# Mutations in a nanobody designed against RelE

The target was the bacterial addiction module toxin RelE.

Target sequence: MPSLEKLLAKFSKEERETIKPLIELIVSLNWNSLDIKKLKGHQILFRVRKGNIRIIFSKEKKDIFILAIDRRNESTYKL

Starting nanobody (the binder), numbered sequentially along the chain: QVQLVESGGGLVQPGRSLRLSCAASGYALSNAPMAWYRQAPGKQRELVASITRSGSTDYADSVKGRFTISRDNGKNTVYLQMNSLKPEDTAVYYCNVFQGLYWGQGTQVTVSS

All structures and effects are computational, with each outcome decided by prediction and none by experiment.

(1) The first candidate carried isoleucine in place of Thr52 and proline in place of Arg53, both in CDR2, and predicted binding was reduced. Thr52 had hydrogen-bonded to the target's Asp63, whereas isoleucine, which has no hydroxyl, lay against Phe65. Proline touched the target's Lys62 and Asp63 but lost the arginine's reach to Ser28 and Leu29 and its backbone bond to Asp63. Losing two bonds to one aspartate was a plausible cause. The starting design remained the incumbent.

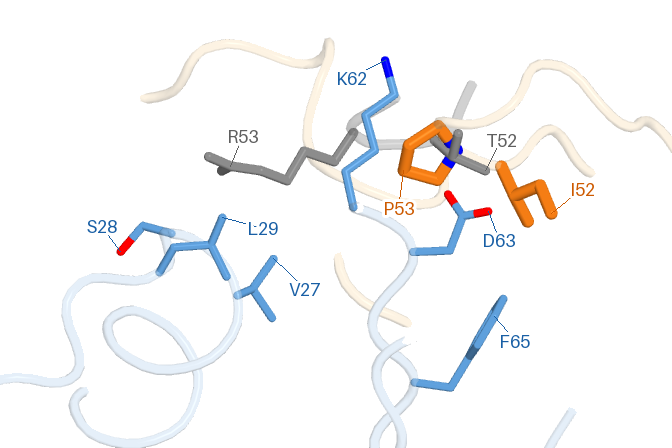
Positions 52 and 53 mutated to isoleucine and proline near target Lys62, Asp63 and Phe65, with old side chains gray, new ones orange and target residues blue. In every panel, a dashed line is a polar contact in that particular model; a bond that most other predictions lack is treated as absent in the text.

(2) Arginine in place of Tyr27 (CDR1), with arginine in place of Gln99 and phenylalanine in place of Leu101 (CDR3), was predicted to destabilize the complex severely. No reliable binding mode emerged. In the incumbent, Tyr27 bonded to the target's Ser28, Gln99 to the backbone of Pro2, Leu4 and Ile66, and Leu101 rested against Leu4, Lys20 and Ile23. Larger side chains may have crowded the CDR3 site, but the three effects could not be separated.

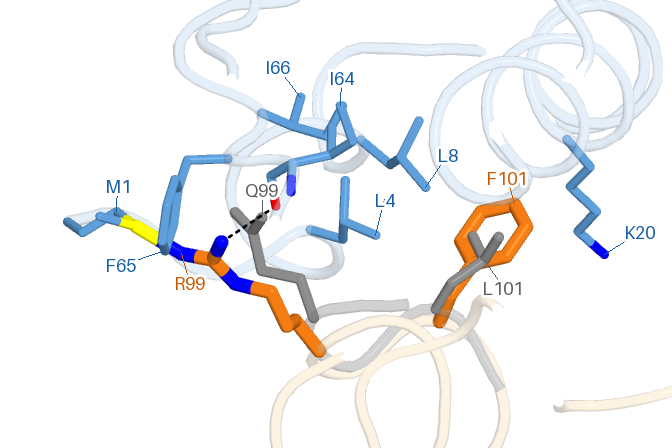
Arginine at 99 and phenylalanine at 101, with target Leu4, Lys20, Phe65 and Ile66.

(3) With valine in place of Tyr27 and isoleucine in place of Tyr102 (CDR3), predicted binding was sharply reduced. The tyrosines had hydrogen-bonded to the target's Ser28 and Glu24, respectively, and Tyr102 also leaned on Lys20. Neither aliphatic replacement could supply such a side-chain bond, which may be why the binder could not be placed with confidence.

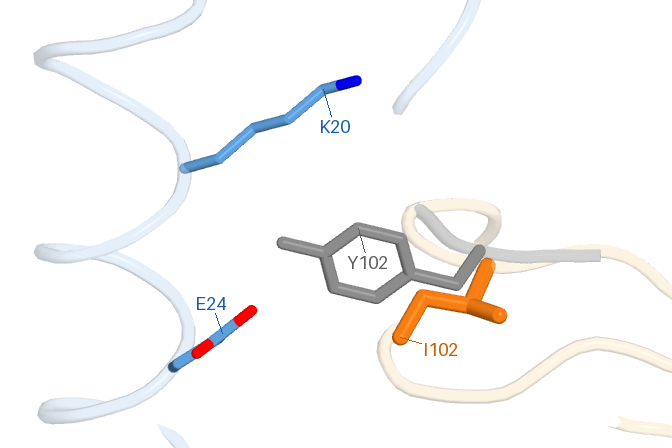
Isoleucine in place of Tyr102, with target Lys20 and Glu24.

(4) Serine in place of Thr52, tyrosine in place of Arg53 and lysine in place of Tyr102 were together predicted to impair binding greatly. The mutations altered both the CDR2 residues holding the target's Asp63 and the ring lying against Lys20 and Glu24. Although lysine could in principle pair with Glu24, the model was too uncertain to show any new contacts.

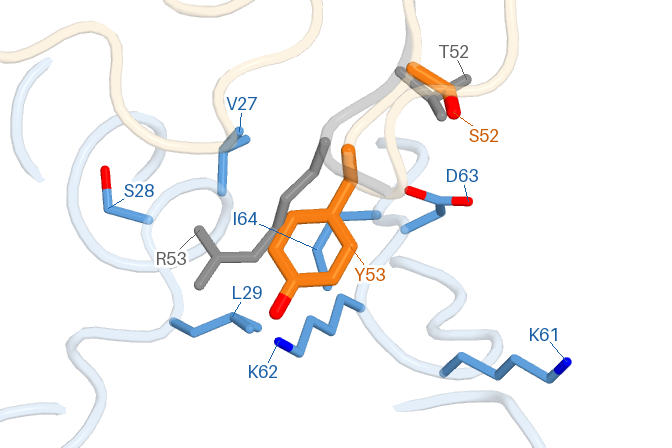
Serine at 52 and tyrosine at 53, laid onto the incumbent's pose near target Lys62 and Asp63.

(5) Glutamate in place of Tyr27 and glycine in place of Phe98 (CDR3) were predicted to improve binding. Glu27 gave up the bond to the target's Ser28 and found no steady partner, while Gly98 only grazed Leu4, where the phenylalanine had covered Glu24 and Val27. The binder shifted: its Pro33 moved from the target's Val27 to Met1 and Phe65, and its Thr52 also reached Phe65. Removing bulk may have allowed a better seating, although neither mutation was tested alone. This candidate became the incumbent.

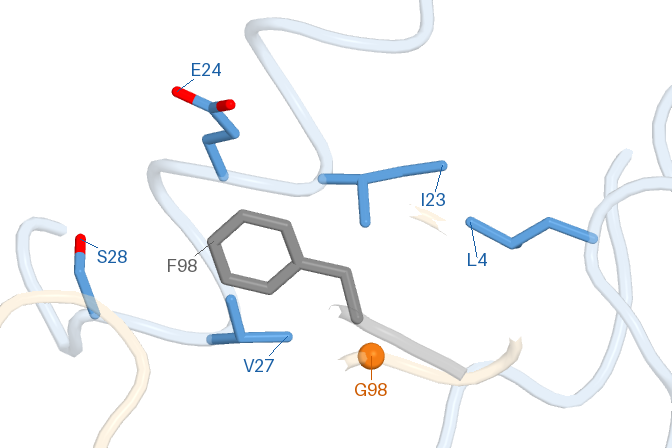
Glycine in place of Phe98, with target Leu4, Glu24 and Val27.

(6) Tyrosine in place of Leu101 was predicted to destabilize the complex. It kept the leucine's contacts with the target's Leu4, Lys20, Ile23 and Glu24 and added a hydrogen bond to Glu24. However, the binder's Tyr102 lost its own hold on that glutamate, so the new ring appeared to displace a neighbor. New contacts between the binder's Asn31 and the target's Val27 did not compensate.

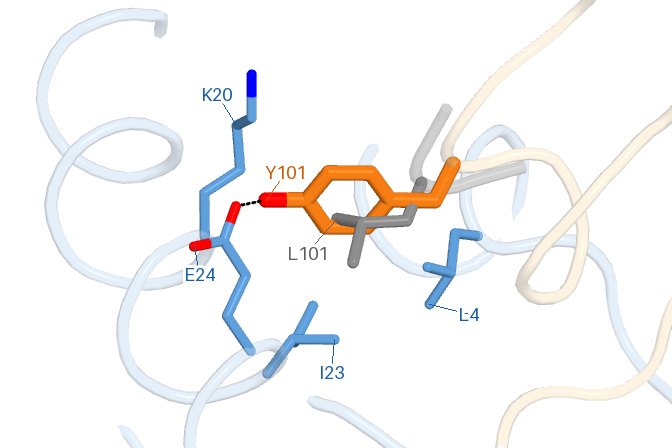
Tyrosine in place of Leu101, with target Leu4, Lys20, Ile23 and Glu24.

(7) The next candidate had aspartate in place of Asn31 and leucine in place of Pro33, both in CDR1, and glutamate in place of Arg53. Predicted binding was greatly reduced, and no dependable arrangement was found. Asn31 had made only slight contact, Pro33 had rested on the target's Met1 and Phe65, and Arg53 had lain against the like-charged Lys62. Two added acids might have suited that lysine, but may have been repelled by the adjacent Asp63.

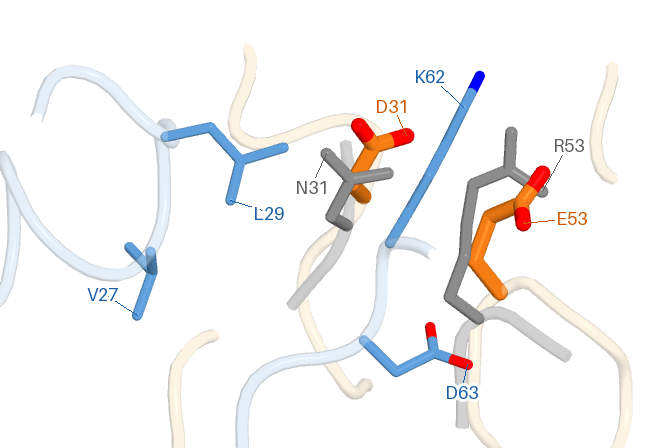
Aspartate at 31 and glutamate at 53, with target Val27, Leu29, Lys62 and Asp63.

(8) Tyrosine in place of Pro33, together with aspartate in place of Ser54 (CDR2), was predicted to impair binding. The tyrosine met the target's Met1 and Phe65, as proline had. Asp54 kept a backbone bond to the target's Asp63 but exchanged the serine's side-chain bond for a nearby negative charge. This repulsion was the likelier explanation, though it was not isolated.

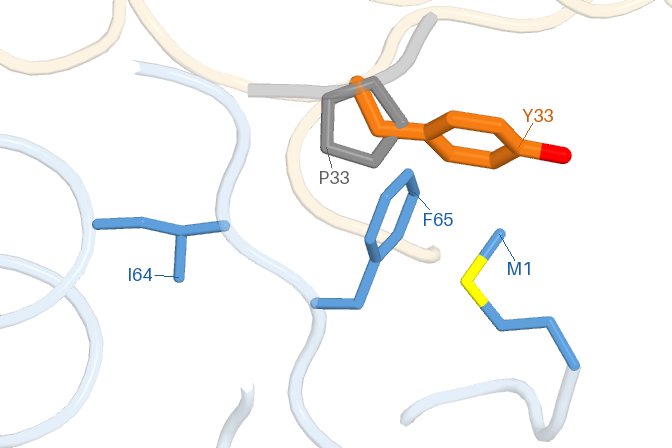
Tyrosine in place of Pro33, with target Met1, Ile64 and Phe65.

(9) With glycine in place of Ser54 and glutamate in place of Leu101, the complex was predicted to be strongly destabilized, and the binder's position became uncertain. Glycine removed the hydroxyl that had bonded to the target's Asp63. Glutamate introduced a charge where leucine had lain against the nonpolar Leu4 and Ile23 and the acidic Glu24. Either mutation could have been responsible.

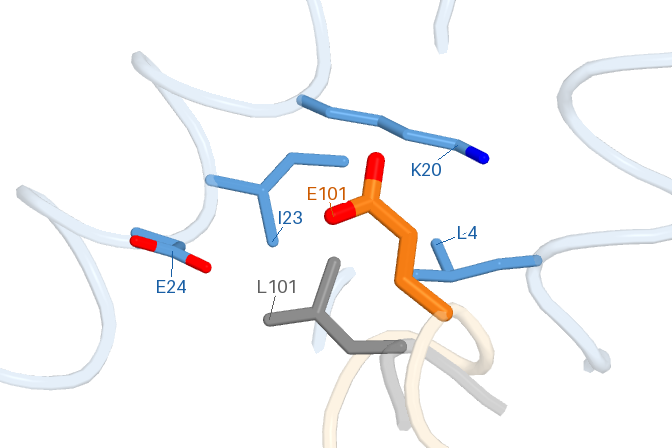
Glutamate in place of Leu101, laid onto the incumbent's pose beside target Leu4, Lys20, Ile23 and Glu24.

(10) Serine in place of Asn31 improved predicted binding. The asparagine had only brushed the target's Val27, Leu29, Lys62 and Ile64. Serine formed backbone-to-backbone hydrogen bonds with Val27 and Ile64, bonded to the backbone of Lys62 and nestled against Leu29 and Ile64. Its shorter side chain probably let CDR1 approach closely enough to pair with the target's main chain. The mutation was carried forward, although the binder's Glu27 now lay near the target's like-charged Glu24.

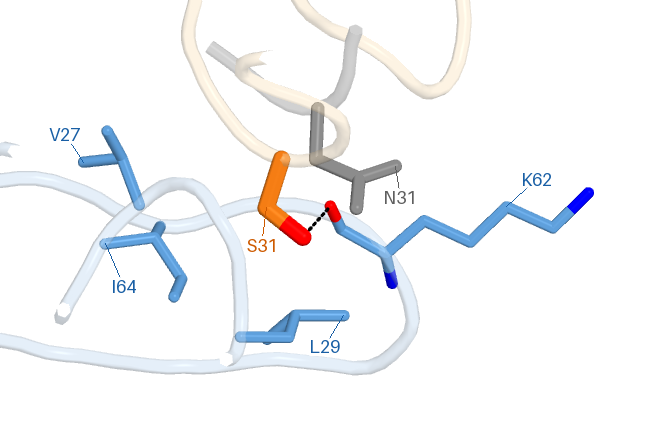
Serine in place of Asn31, with target Val27, Leu29, Lys62 and Ile64.

(11) Isoleucine in place of Pro33 left predicted binding essentially unchanged. It faced the same target residues, Met1 and Phe65, but touched them more lightly. This nonpolar patch seemed to accept either side chain, and the incumbent was retained.

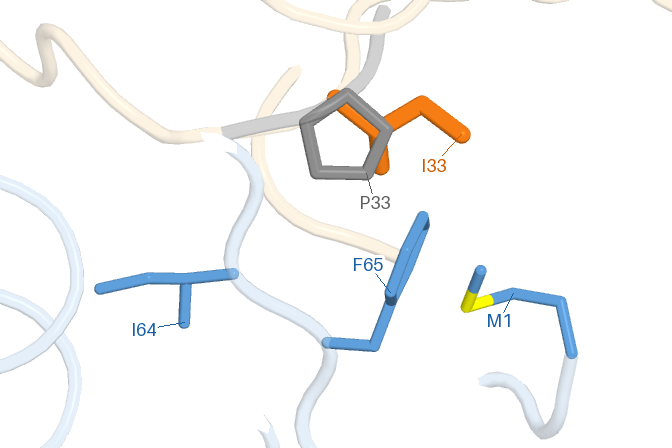
Isoleucine in place of Pro33, with target Met1, Ile64 and Phe65.

(12) Tyrosine in place of Glu27, asparagine in place of Ser31 and asparagine in place of Asp58 (CDR2) were predicted to impair binding severely. Tyr27 lay against the target's Glu24, removing the charge conflict, and position 58 stayed out of contact. Asn31 touched only the target's Ser28, forfeiting the serine's bonds, while the binder's Leu29 and Ala32 left Val27 and its Pro33 left Phe65. In light of candidate 10, the loss of Ser31 probably contributed.

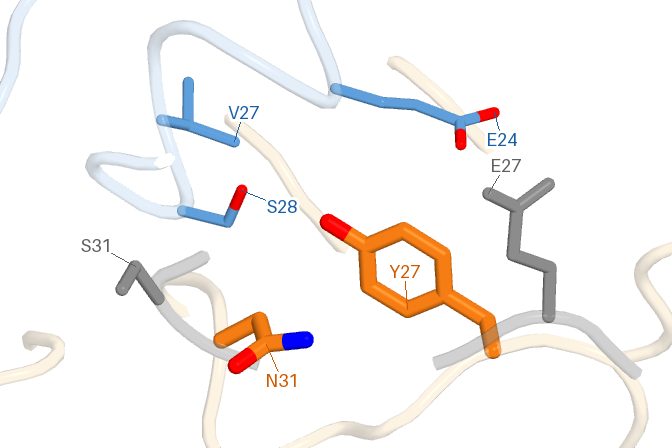
Tyrosine at 27 and asparagine at 31 near target Glu24, Val27 and Ser28, with the old binder laid onto the new pose.

(13) When asparagine in place of Asp58 was tested alone, predicted binding was about the same. Neither residue made a steady contact with the target, consistent with this charge mattering little. The incumbent stayed.

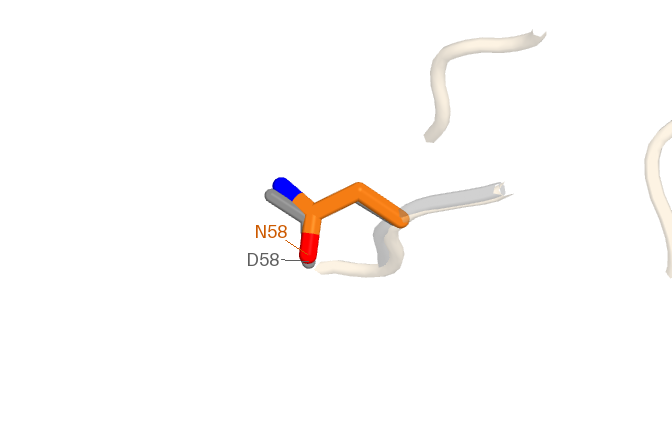
Asparagine in place of Asp58, with no target residue close enough to be drawn.

(14) Valine in place of Ser50 (CDR2) and glutamate in place of Gly100 (CDR3) reduced predicted binding. Ser50 had lacked a steady partner, whereas valine met the target's nonpolar Ile44, Phe65 and Leu67. Position 100 went from skimming the target's Leu4 to skimming Ser3. The binder adopted a different pose, so the added hydrophobic contact may have come at the expense of the overall fit.

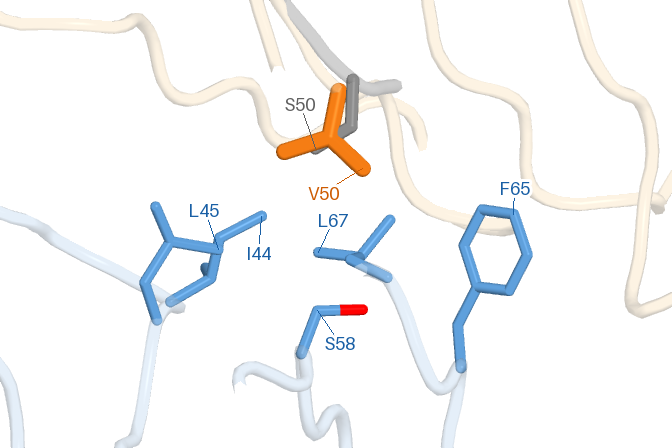
Valine in place of Ser50 near target Ile44, Phe65 and Leu67, with the old binder laid onto the new pose.

(15) Glutamate in place of the binder's Leu29 (CDR1) had no clear effect on predicted binding. Contact with the target's Val27 gave way to a salt bridge with Lys62, and the binder's Glu27 no longer lay close to the target's Glu24. The electrostatic gains may simply have offset the lost packing. The mutation was not kept.

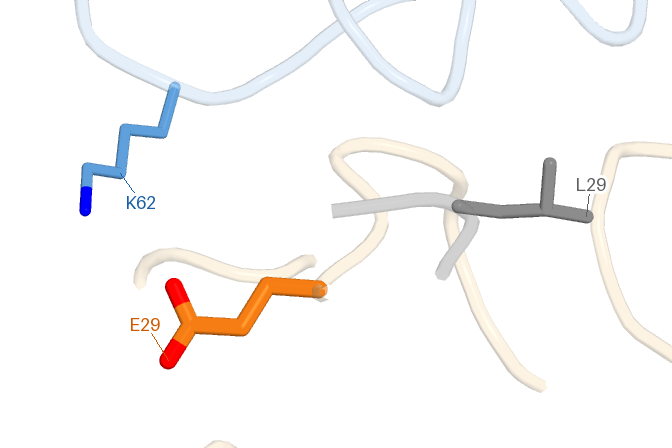
Glutamate in place of Leu29 beside target Lys62, with the old binder laid onto the new pose.

(16) Isoleucine in place of Gln99 was predicted to destabilize the complex drastically, leaving no credible docking. The glutamine had lain against the target's Met1, Phe65 and Ile66, bonding through its side chain to the backbone of Pro2 and Ile66 and through its main chain to Leu4. Despite the nonpolar surroundings, the site appeared to need an amide able to bridge two backbone segments, a job for which the arginine of candidate 2 may also have been unsuited.

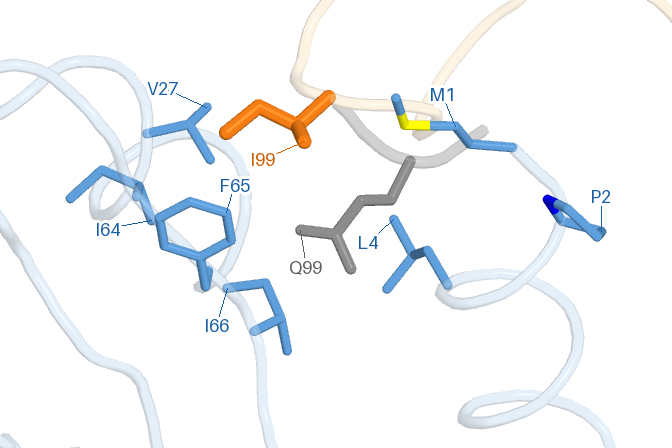
Isoleucine in place of Gln99, with target Met1, Pro2, Leu4, Phe65 and Ile66.

(17) Alanine in place of the binder's Leu29, isoleucine in place of Pro33 and asparagine in place of Asp58 were predicted to stabilize the complex. Ala29 traded the leucine's contact with the target's Val27 for a backbone hydrogen bond to Ser28. Ile33 sat against Met1 and Phe65, Asn58 remained out of contact, and the binder's Glu27 was no longer near the target's Glu24. Because the mutations at 33 and 58 had each been neutral alone, the gain probably came from Ala29 or from the combination. All three entered the incumbent.

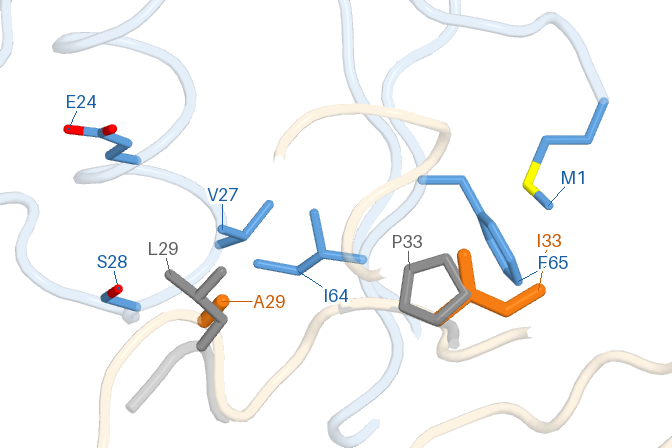
Alanine at 29 and isoleucine at 33, with target Met1, Val27, Ser28 and Phe65.

(18) With threonine in place of Ala28 (CDR1), predicted binding was reduced. Both residues made only marginal contact with the target's Ser28, but the binder's neighboring Ala29 lost its backbone bond to that serine. The branched side chain may have disturbed the loop's shape.

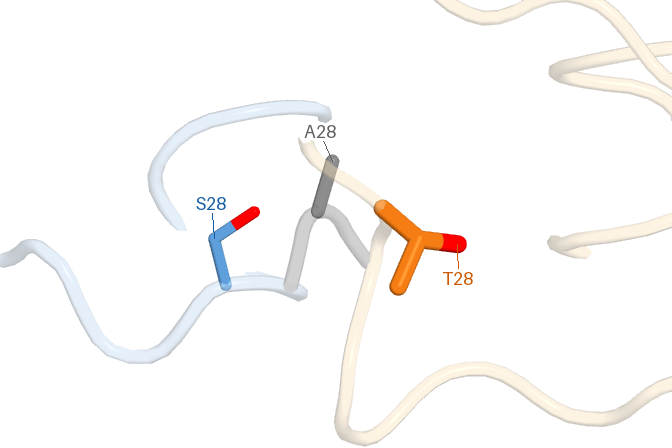
Threonine in place of Ala28, with target Ser28.

(19) Isoleucine in place of Gly98 was predicted to impair binding. Where glycine had scarcely reached the target's Leu4, isoleucine pressed against Val27. The binder's Gln1 and Ala28 gained contacts with the target's Glu24, and Ser31 formed a side-chain bond to the backbone of Val27. However, the main-chain bonds from the binder's Ala29, Ser30 and Ser31 to the target's Ser28 and Val27 were lost. Bulk at 98, as with the original phenylalanine, may have hindered the close approach of CDR1.

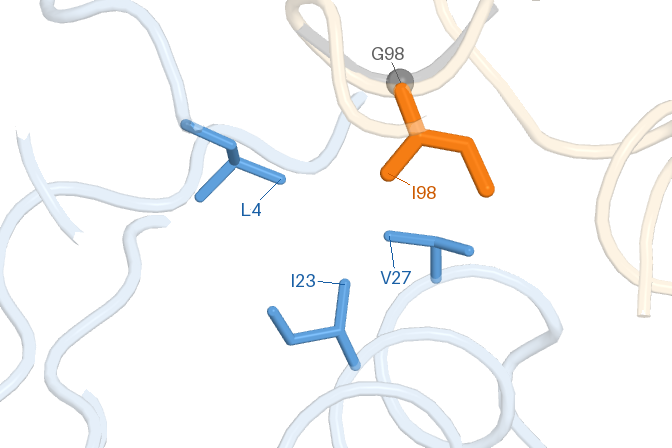
Isoleucine in place of Gly98, with target Leu4, Ile23 and Val27.

Candidate 17 was the best design overall, with a confidently modelled interface and predicted binding greatly improved over the start. It differed from the starting nanobody by Glu27, Ala29, Ser31, Ile33, Asn58 and Gly98.

Final sequence: QVQLVESGGGLVQPGRSLRLSCAASGEAASSAIMAWYRQAPGKQRELVASITRSGSTNYADSVKGRFTISRDNGKNTVYLQMNSLKPEDTAVYYCNVGQGLYWGQGTQVTVSS

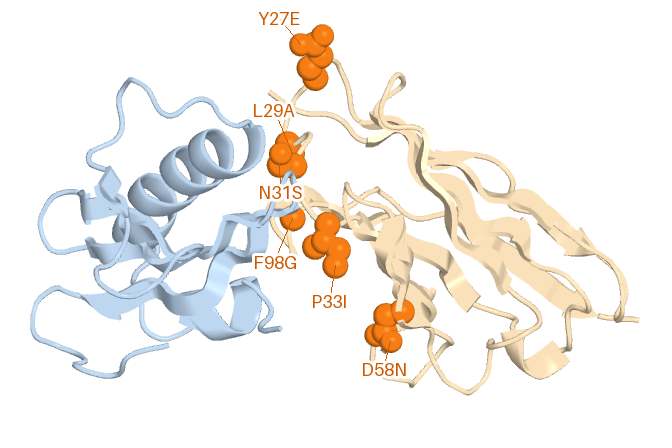
The final complex, with the target pale blue, the binder pale orange and side chains that differ from the start as orange spheres.

The predictions favored a binder that hydrogen-bonded closely to RelE's backbone. In CDR1, this meant small residues at 28 to 32, especially serine at 31, set against the target's Val27, Ser28, Lys62 and Ile64. Proline or isoleucine at 33 covered Met1 and Phe65. In CDR3, the predictions favored glycine at 98, glutamine at 99 to bridge the target's Pro2 and Ile66, and leucine at 101 against Leu4 and Ile23. The binder's Tyr102 held the target's Glu24, while Thr52, the Arg53 backbone and Ser54 held Asp63. Keeping these four residues was favored, although they were only ever replaced alongside other mutations.

The predictions disfavored bulk at 98, branching at 28, asparagine at 31, isoleucine at 99, an aromatic ring at 101 and, less certainly, acidic residues near the target's Asp63. An added contact was generally not favored when it cost hydrogen bonds elsewhere in the interface.